# Successive edits to a nanobody against a DUF3489 domain-containing protein

The target is a DUF3489 domain-containing protein from Pseudomonadota, and the sequence shown may be one domain of it. The binder is a nanobody, a single antibody domain that makes contact mainly through three loops, CDR1 to CDR3. Everything said here about structure and binding is computed, not measured at the bench, and whether any of these designs really binds is unknown. Residues are numbered sequentially along each chain as shown, not by an antibody scheme.

Target: ASPNRETKHDKVLAMLRSKQGATIAAMMKTTGWQQHSVRGFLTGVVRKRLKLDLTSEKPGKDRIYRIKVTRPLAAKT

Starting design: QVQLVESGGGLVQAGGSLRLSCAASGFTDPILAMRWYRQAPGKEREWVAAITWRGGYPYYADSVKGRFTISRDNAKNTVYLQMNSLKPEDTAVYYCNVLVVRDGGGLDEYWGQGTQVTVSA

Predicted starting complex, target first:
Amino acid sequence: ASPNRETKHDKVLAMLRSKQGATIAAMMKTTGWQQHSVRGFLTGVVRKRLKLDLTSEKPGKDRIYRIKVTRPLAAKT
Amino acid sequence: QVQLVESGGGLVQAGGSLRLSCAASGFTDPILAMRWYRQAPGKEREWVAAITWRGGYPYYADSVKGRFTISRDNAKNTVYLQMNSLKPEDTAVYYCNVLVVRDGGGLDEYWGQGTQVTVSA
């Protein structure tokens, strides 16, 4: 294992930062996690431990989750 | 053995600047994020800033936005906090924190020992 290795947690964070956001089903598919593990990550880690502004809305059938987009550090490379 | 070593604290006049560093060592597991907290005498520890390890996305408490900048150097496993326009209210012990992803997907949390920042009027 490497401290810099991408994890399933990183992939979910990237989905949440995207303009389209993420549904629970999409996060489950990407991670292979059960629904309760995805929800636990959103509440317990994203909102509580990381203090990110996690929001959701239901424009259609499925609820879409997002986090507030911040400017990333300049990653030229 | 997992270690977090903070440095850069000290005494500074109001309006001044300090740069805190926190070097993480002894980890073999992926880092999810690194964070800064602070605790003033008689108060509860409060979150100050966080940065995601991959991508380097910074997040700040409202009380420090525009004055503090968090950054990281992945190659050195080090997070920084540039503190500008310091106020006496920023006086606190500042703590570094790291979240790591263990095998199996669980998260472990580690804290540094803290570094004192004192801002005089």
């Amino acid at each position: 294992a490497s401290p810099n290795r991408e994890t399933k947690h990183d992939k979910v964070l990237a989905m949440l930062r995207s303009k389209q956001g993420a549904t629970i089903a999409a996060m489950m598919k990407t991670t292979g996690w059960q629904q309760h593990s995805v929800r636990g990550f959103l509440t317990g880690v994203v909102r509580k431990r990381l203090k990110l502004d996690l929001t959701s809305e239901k424009p259609g059938k499925d609820r879409i989750y997002r986090i507030k987009v911040t400017r990333p550090l300049a990653a030229k490379t | 053995q997992v270690q977090l070593v903070e440095s850069g604290g000290g005494l500074v006049q109001a309006g001044g600047s300090l740069r805190l560093s926190c070097a993480a060592s002894g980890f073999t597991d992926p880092i999810l994020a690194m964070r800064w907290y602070r605790q003033a005498p008689g108060k509860e520890r409060e979150w100050v800033a966080a940065i995601t390890w991959r991508g380097g996305y910074p997040y700040y408490a409202d009380s420090v936005k525009g004055r503090f900048t968090i950054s990281r150097d992945n190659a050195k496993n080090t997070v920084y906090l540039q503190m500008n326009s310091l106020k006496p209210e920023d006086t606190a012990v500042y703590y570094c924190n790291v979240l790591v992803v263990r095998d199996g997907g669980g998260l472990d949390e580690y804290w540094g020992q803290g570094t004192q920042v004192t801002v005089s009027a």

In its modelled pose the starting design sits against two stretches of target helix, one around H9 to R17 and the other from S37 to L50, and against the target's N-terminal loop. In CDR1, binder I31 lies against target P3 and shares a backbone-to-backbone hydrogen bond with it, P30 touches R5 and T7, L32 rests on H9, and the side chain of R35 hydrogen-bonds to the backbone of R49. In CDR2, the side chain of binder R54 hydrogen-bonds to the backbone of target N4 and lies near the acidic E6 and D10, while Y57 and Y59 cover R17, L52, T70 and P72. In CDR3, binder L99, V101 and L107 meet target R49, L50, T7, H9 and V45, the backbone of G105 hydrogen-bonds to H9, and E109 forms a salt bridge with R49. From the framework, W47 touches K51, and W53 of CDR2 and framework N74 both hydrogen-bond to N4. This design is the first current lead.

1. The first mutant carries L32I/G56A/L99Y, in CDR1, CDR2 and CDR3. In the model it behaves as a severely compromised binder, and the starting design remains the current lead. Before the edits, binder L32 rests on target H9, L99 covers R49 and L50, and G56 only grazes P72 and L73. Afterwards the model settles on no reliable arrangement, so no new contacts can be read. The larger, more polar tyrosine may fit poorly where L99 sat, but three edits came together and none can be blamed alone.

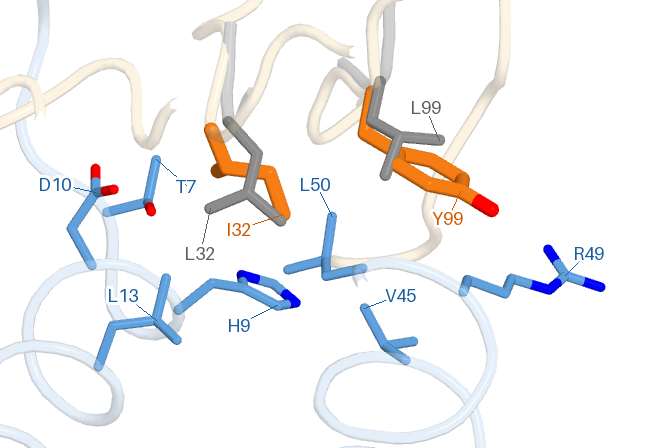
Close-up of L32I and L99Y near target H9, R49 and L50, with the old side chains gray, the new ones orange and the target's residues blue. Dashes in these pictures mark polar contacts in a single prediction; the text counts only contacts that most of the models share.

2. The second mutant makes one of those edits alone, G56A in CDR2. It seems that the G56A variant binds the target about as strongly as the current lead, by prediction, and the edit is not carried forward. Binder G56 lies at the margin, close to target P72 and L73, and A56 makes no lasting contact; neighbouring Y57 also loses its touch on P72. One added methyl group at the rim probably changes little. The severe predicted loss in the first mutant therefore more likely lies with L32I, L99Y or their combination.

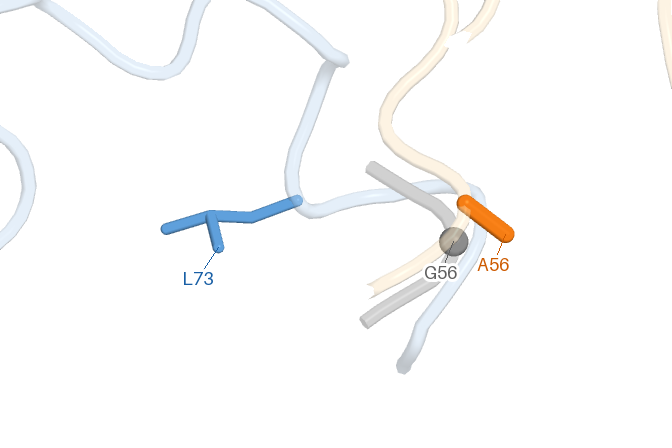
Close-up of G56A near target L73.

3. The third mutant is G105P, in CDR3. G105P is expected to improve binding, and it becomes the current lead. The backbone hydrogen bond from binder position 105 to target H9 survives, and the new proline also lies against W33 and F41, which the glycine did not reach. Elsewhere, binder L32 gains L13 and Y57 gains L52 and V69, while P58 and Y59 let go of T70. A likely reason is that proline offers a nonpolar surface to two aromatic target residues, where glycine has no side chain to offer.

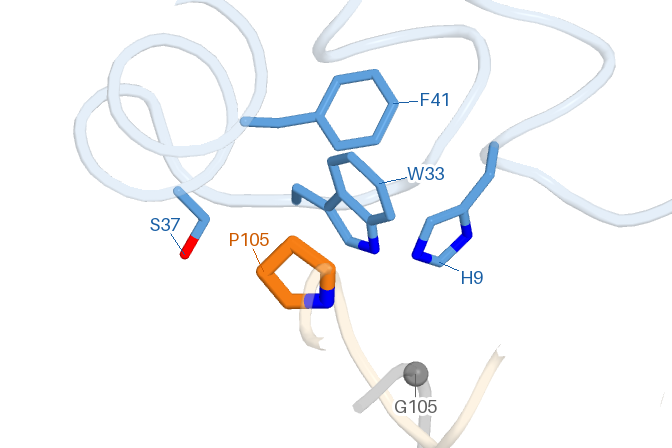
Close-up of G105P near target H9, W33, S37 and F41, with the old binder laid onto the new pose.

4. The fourth mutant pairs R54S in CDR2 with P105S in CDR3. With R54S/P105S, the predicted association of this binder with the target seems to deteriorate, and the current lead stays. Binder S105 keeps the backbone hydrogen bond to target H9 and the contact with W33 but loses F41. S54 still touches D10, but the side-chain hydrogen bond to the backbone of N4 and the contact with E6 are gone. Serine is smaller and uncharged, so it probably suits the acidic patch of E6 and D10 less well than arginine. The two losses cannot be separated.

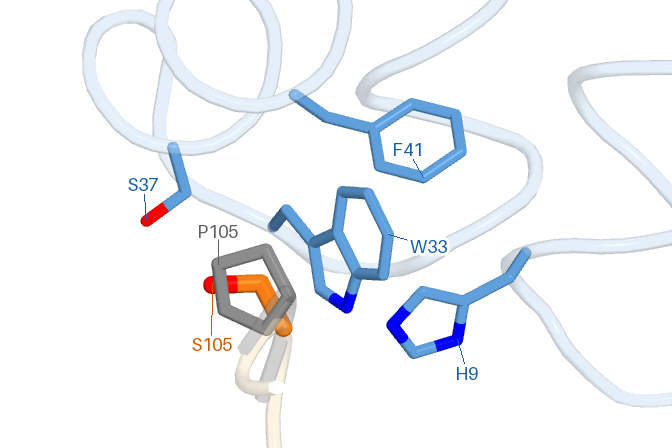
Close-up of P105S near target H9, W33, S37 and F41.

5. The fifth mutant is V101N, in CDR3. The model treats the V101N variant as a compromised binder, and it is set aside. The direct contacts look richer: binder N101 still lies against target T7 and H9 and now hydrogen-bonds to both. In CDR1, however, I31 loses both its packing and its backbone hydrogen bond with P3, and L32 loses L13. One plausible reading is that burying a polar side chain here costs more than its new hydrogen bonds return.

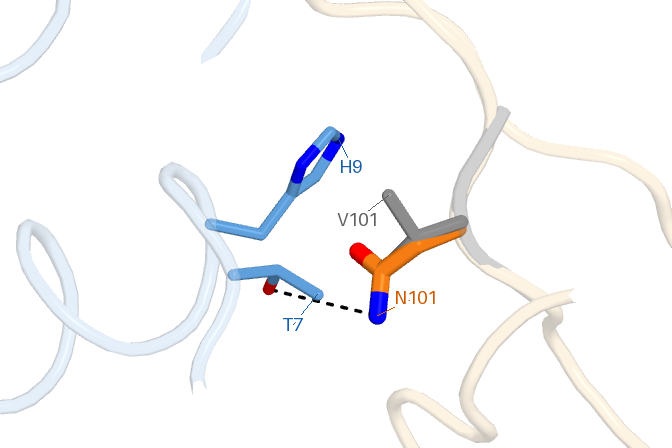
Close-up of V101N near target T7 and H9.

6. The sixth mutant is G106Y, also in CDR3. It seems that the G106Y variant binds the target less strongly than the current lead, by prediction, so the lead is unchanged. Binder G106 sits only at the edge of target H9, and the tyrosine does no better despite its size. Meanwhile L32 loses L13, and Y57 loses both L52 and its side-chain hydrogen bond to the backbone of T70; a new contact between P105 and S37 is the only gain. The bulky ring probably brings cost without useful contact.

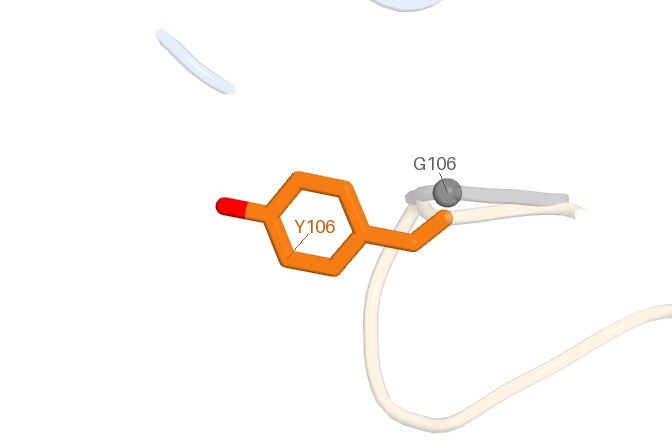
Close-up of G106Y, where no target residue is close enough to be drawn.

7. The seventh mutant is L107W, in CDR3. L107W is expected to leave binding as it is, and the current lead is kept. Binder L107 lies on target V45 and hydrogen-bonds through its backbone to R49. W107 spreads over G44, V45 and R49, but that backbone hydrogen bond is no longer seen. Binder L32, R35 and P105 gain contacts with F41, R49 and S37, while Y57 and Y59 lose contacts with L52, T70 and L50. The tryptophan's larger nonpolar surface is probably offset by these losses.

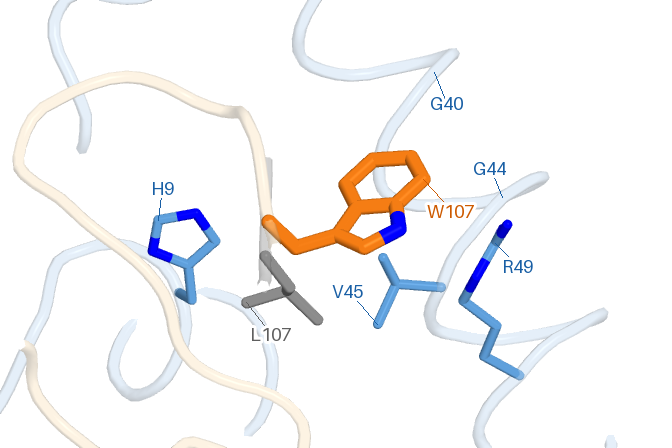
Close-up of L107W near target H9, G40, G44, V45 and R49.

8. The eighth mutant pairs F27L with L32G, both in CDR1. With F27L/L32G, the predicted association of this binder with the target seems to hold, and the pair is not carried forward. Binder L27 now lies against target P3, which F27 only grazed, whereas G32 gives up the contacts L32 made with H9 and L13. Farther off, Y59 gains K51, L107 gains H9 and L99 loses L50. The new contacts may compensate for the missing leucine, though the pairing leaves open whether L32 matters little or F27L makes up for it.

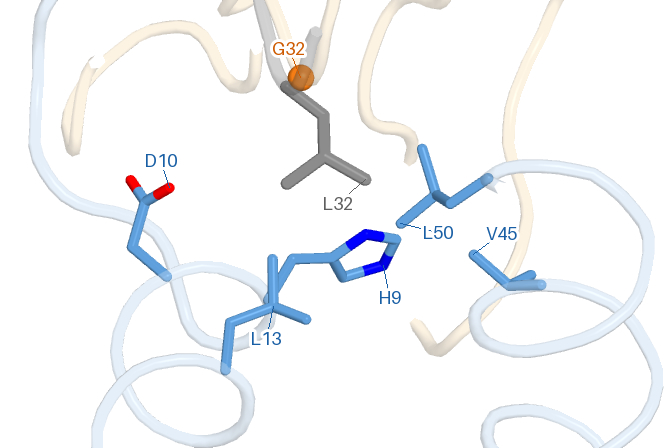
Close-up of L32G near target H9, D10, L13, V45 and L50.

9. The ninth mutant combines Y57M in CDR2 with V101P in CDR3. In the model, the Y57M/V101P variant behaves as an improved binder, and it becomes the current lead. Binder M57 keeps target R17 and L52 but loses V69 and the hydrogen bond to the backbone of T70, while P101 touches T7 and H9 just as V101 did. Around them, P105 gains S37 and G106 gains a backbone hydrogen bond to H9, but G104 and L107 lose theirs to H9 and R49, L99 loses R49, and R35 comes close to the like-charged R49. These contacts do not clearly explain the gain, and the two edits are not separated.

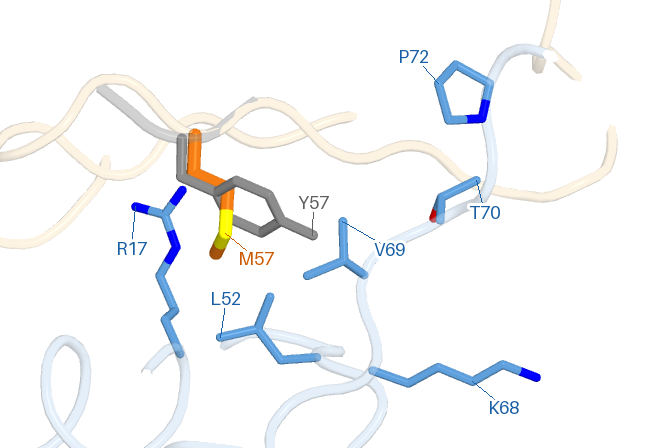
Close-up of Y57M near target R17, L52, K68, V69, T70 and P72.

10. The tenth mutant pairs P30Q in CDR1 with R54K in CDR2. It seems that the P30Q/R54K variant binds the target less strongly than the current lead, by prediction, and the lead stands. Binder Q30 still touches target T7, as P30 did. K54 remains against D10 but loses E6 and the hydrogen bond to the backbone of N4. Lysine keeps the positive charge yet has fewer hydrogen-bonding groups than arginine, which may be why it replaces R54 poorly, although P30Q could share in the loss.

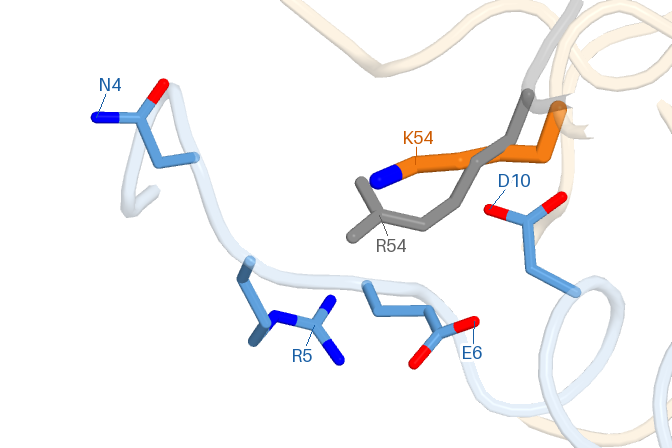
Close-up of R54K near target N4, R5, E6 and D10.

11. The eleventh mutant is Y59V, in CDR2. Y59V is expected to improve binding, and it becomes the current lead. Binder Y59 touches target L50, K51 and L52 and hydrogen-bonds through its side chain to the backbone of L50. V59 keeps only K51 and L52. The listed contacts shrink, so they do not account for the gain; a compact nonpolar side chain may simply fit better here.

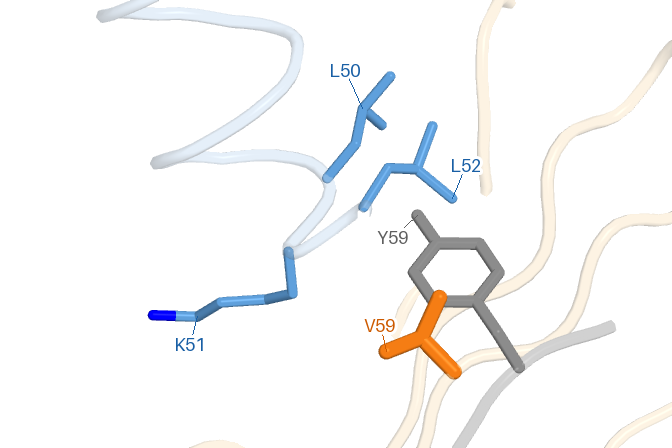
Close-up of Y59V near target L50, K51 and L52.

12. The twelfth mutant is P58W, in CDR2. With P58W, the predicted association of this binder with the target seems to hold, and the edit is not kept. Binder P58 has no lasting contact in the current lead, whereas W58 lies against target R71, and neighbouring M57 gains L13 and I67. Extra contact at this edge apparently adds little, perhaps because the large ring brings costs of its own.

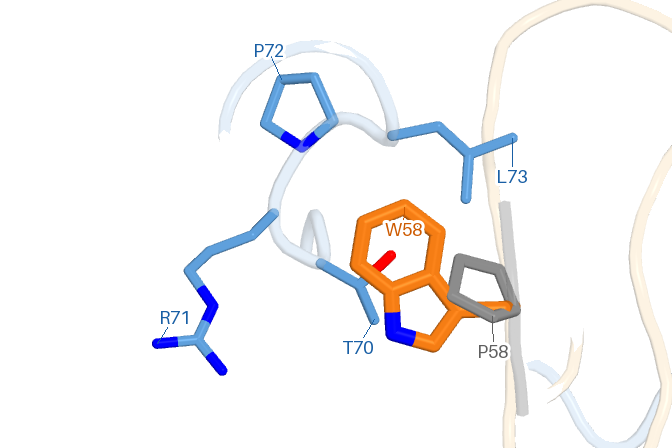
Close-up of P58W near target T70, R71, P72 and L73.

13. The thirteenth mutant is R102S, in CDR3. The R102S variant behaves in the model as a binder equivalent to the current lead, which is retained. Binder R102 only grazes target H9, and S102 does the same; the one other change is that M57 gains V69. Since the arginine has no firm partner on the target, losing its charge probably matters little.

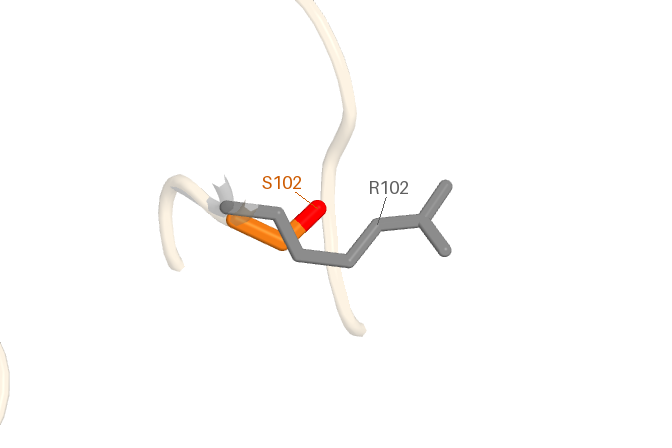
Close-up of R102S, where no target residue is close enough to be drawn.

14. The fourteenth mutant carries P101D/G104K/L107T, all in CDR3. It seems that the P101D/G104K/L107T variant binds the target less strongly than the current lead, by prediction, and none of the three is kept. Binder D101 stays against target T7 and H9 and adds hydrogen bonds to both, K104 keeps its backbone hydrogen bond to H9, and T107 holds V45 while hydrogen-bonding to R49. Against this, N74 loses N4 and P105 loses F41. As with V101N, added polar contacts do not bring a predicted gain, possibly because burying polar groups is costly. No single edit can be held responsible.

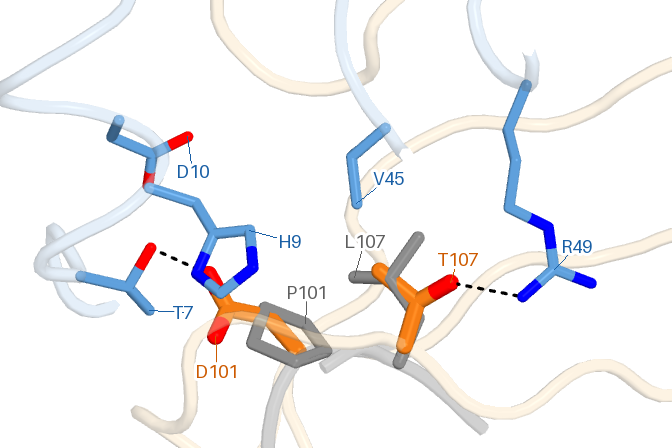
Close-up of P101D and L107T near target T7, H9, D10, V45 and R49.

15. The fifteenth mutant combines D29M in CDR1, G55S in CDR2 and L107V in CDR3. D29M/G55S/L107V is expected to improve binding, and it becomes the current lead. Binder V107 lies against target V45 and also R49, where L107 reached only V45. M29 sits lightly near S2 and P3, and S55 stays at the edge of R17, much as G55 did. Nearby, the backbone of T28 now hydrogen-bonds with that of S2, and N77 touches P3. Closer contact with the target's N-terminal loop may contribute, but the edits are not separated.

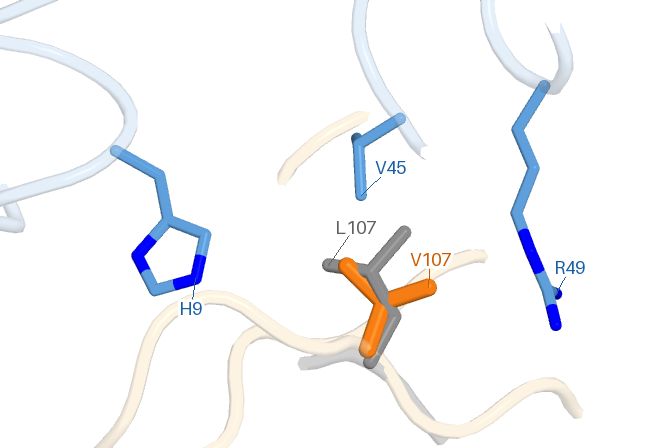
Close-up of L107V near target H9, V45 and R49.

16. The sixteenth mutant pairs G104L with G106D, both in CDR3. With G104L/G106D, the predicted association of this binder with the target seems to deteriorate, and the current lead is unchanged. Binder L104 keeps the backbone hydrogen bond to target H9, but D106 loses the one G106 made and only grazes H9 and R49. The acidic side chain lies near a basic residue without forming a firm contact, so its charge probably earns little. Either edit could carry the loss.

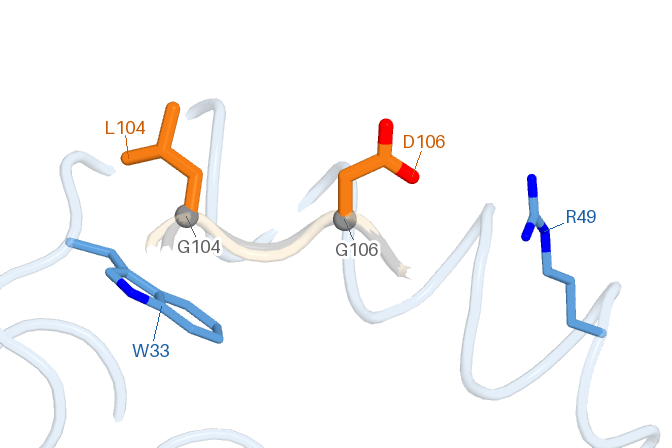
Close-up of G104L and G106D near target W33 and R49.

The best design overall is therefore the D29M/G55S/L107V mutant, which also carries G105P, Y57M, V101P and Y59V from earlier leads. It is predicted to bind far better than the starting design.

Final design: QVQLVESGGGLVQAGGSLRLSCAASGFTMPILAMRWYRQAPGKEREWVAAITWRSGMPVYADSVKGRFTISRDNAKNTVYLQMNSLKPEDTAVYYCNVLVPRDGPGVDEYWGQGTQVTVSA

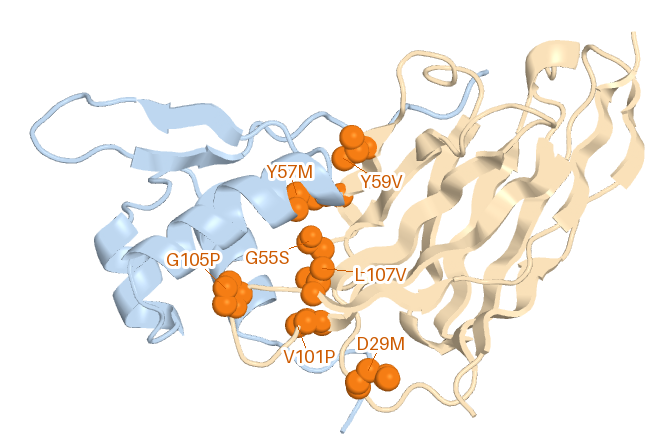
The whole final complex, with the target pale blue, the binder pale orange and the side chains that differ from the start shown as orange spheres.

What this target wants from a binder, as far as the predictions favor anything, is a mostly nonpolar CDR3 beside a well-placed arginine. Position 105 favors proline, which meets target W33 and F41 while its backbone holds H9; that gain comes from a single edit. Position 101, against T7 and H9, favors a nonpolar side chain: asparagine alone is predicted to weaken binding, and aspartate appears in a weakened trio. Position 107, over V45, accepts leucine, tryptophan or valine, with valine part of an improved trio and threonine part of a weakened one.

In CDR2, position 54 favors arginine, which faces E6 and D10 and reaches the backbone of N4; lysine and serine both appear in weakened pairs. Position 59 favors valine over tyrosine beside K51 and L52, and methionine at 57 belongs to an improved pair. Glycine is the safer choice at 106, where tyrosine alone is unfavorable, and probably at 104, where lysine and leucine appear only in weakened combinations.

L99 is best left in place, since L99Y belongs to the mutant with the severe predicted loss, though L32I was present too; L32 itself gives way to glycine when F27L accompanies it. Positions 56, 58 and 102 tolerate the single changes tried and offer little to gain. The salt bridge from binder E109 to target R49 and the hydrogen bonds from W53 and N74 to N4 run through the final pose, but no edit tests them. The main things to avoid are polar side chains at 101, bulk at 106, and the assumption that more contacts mean stronger predicted binding.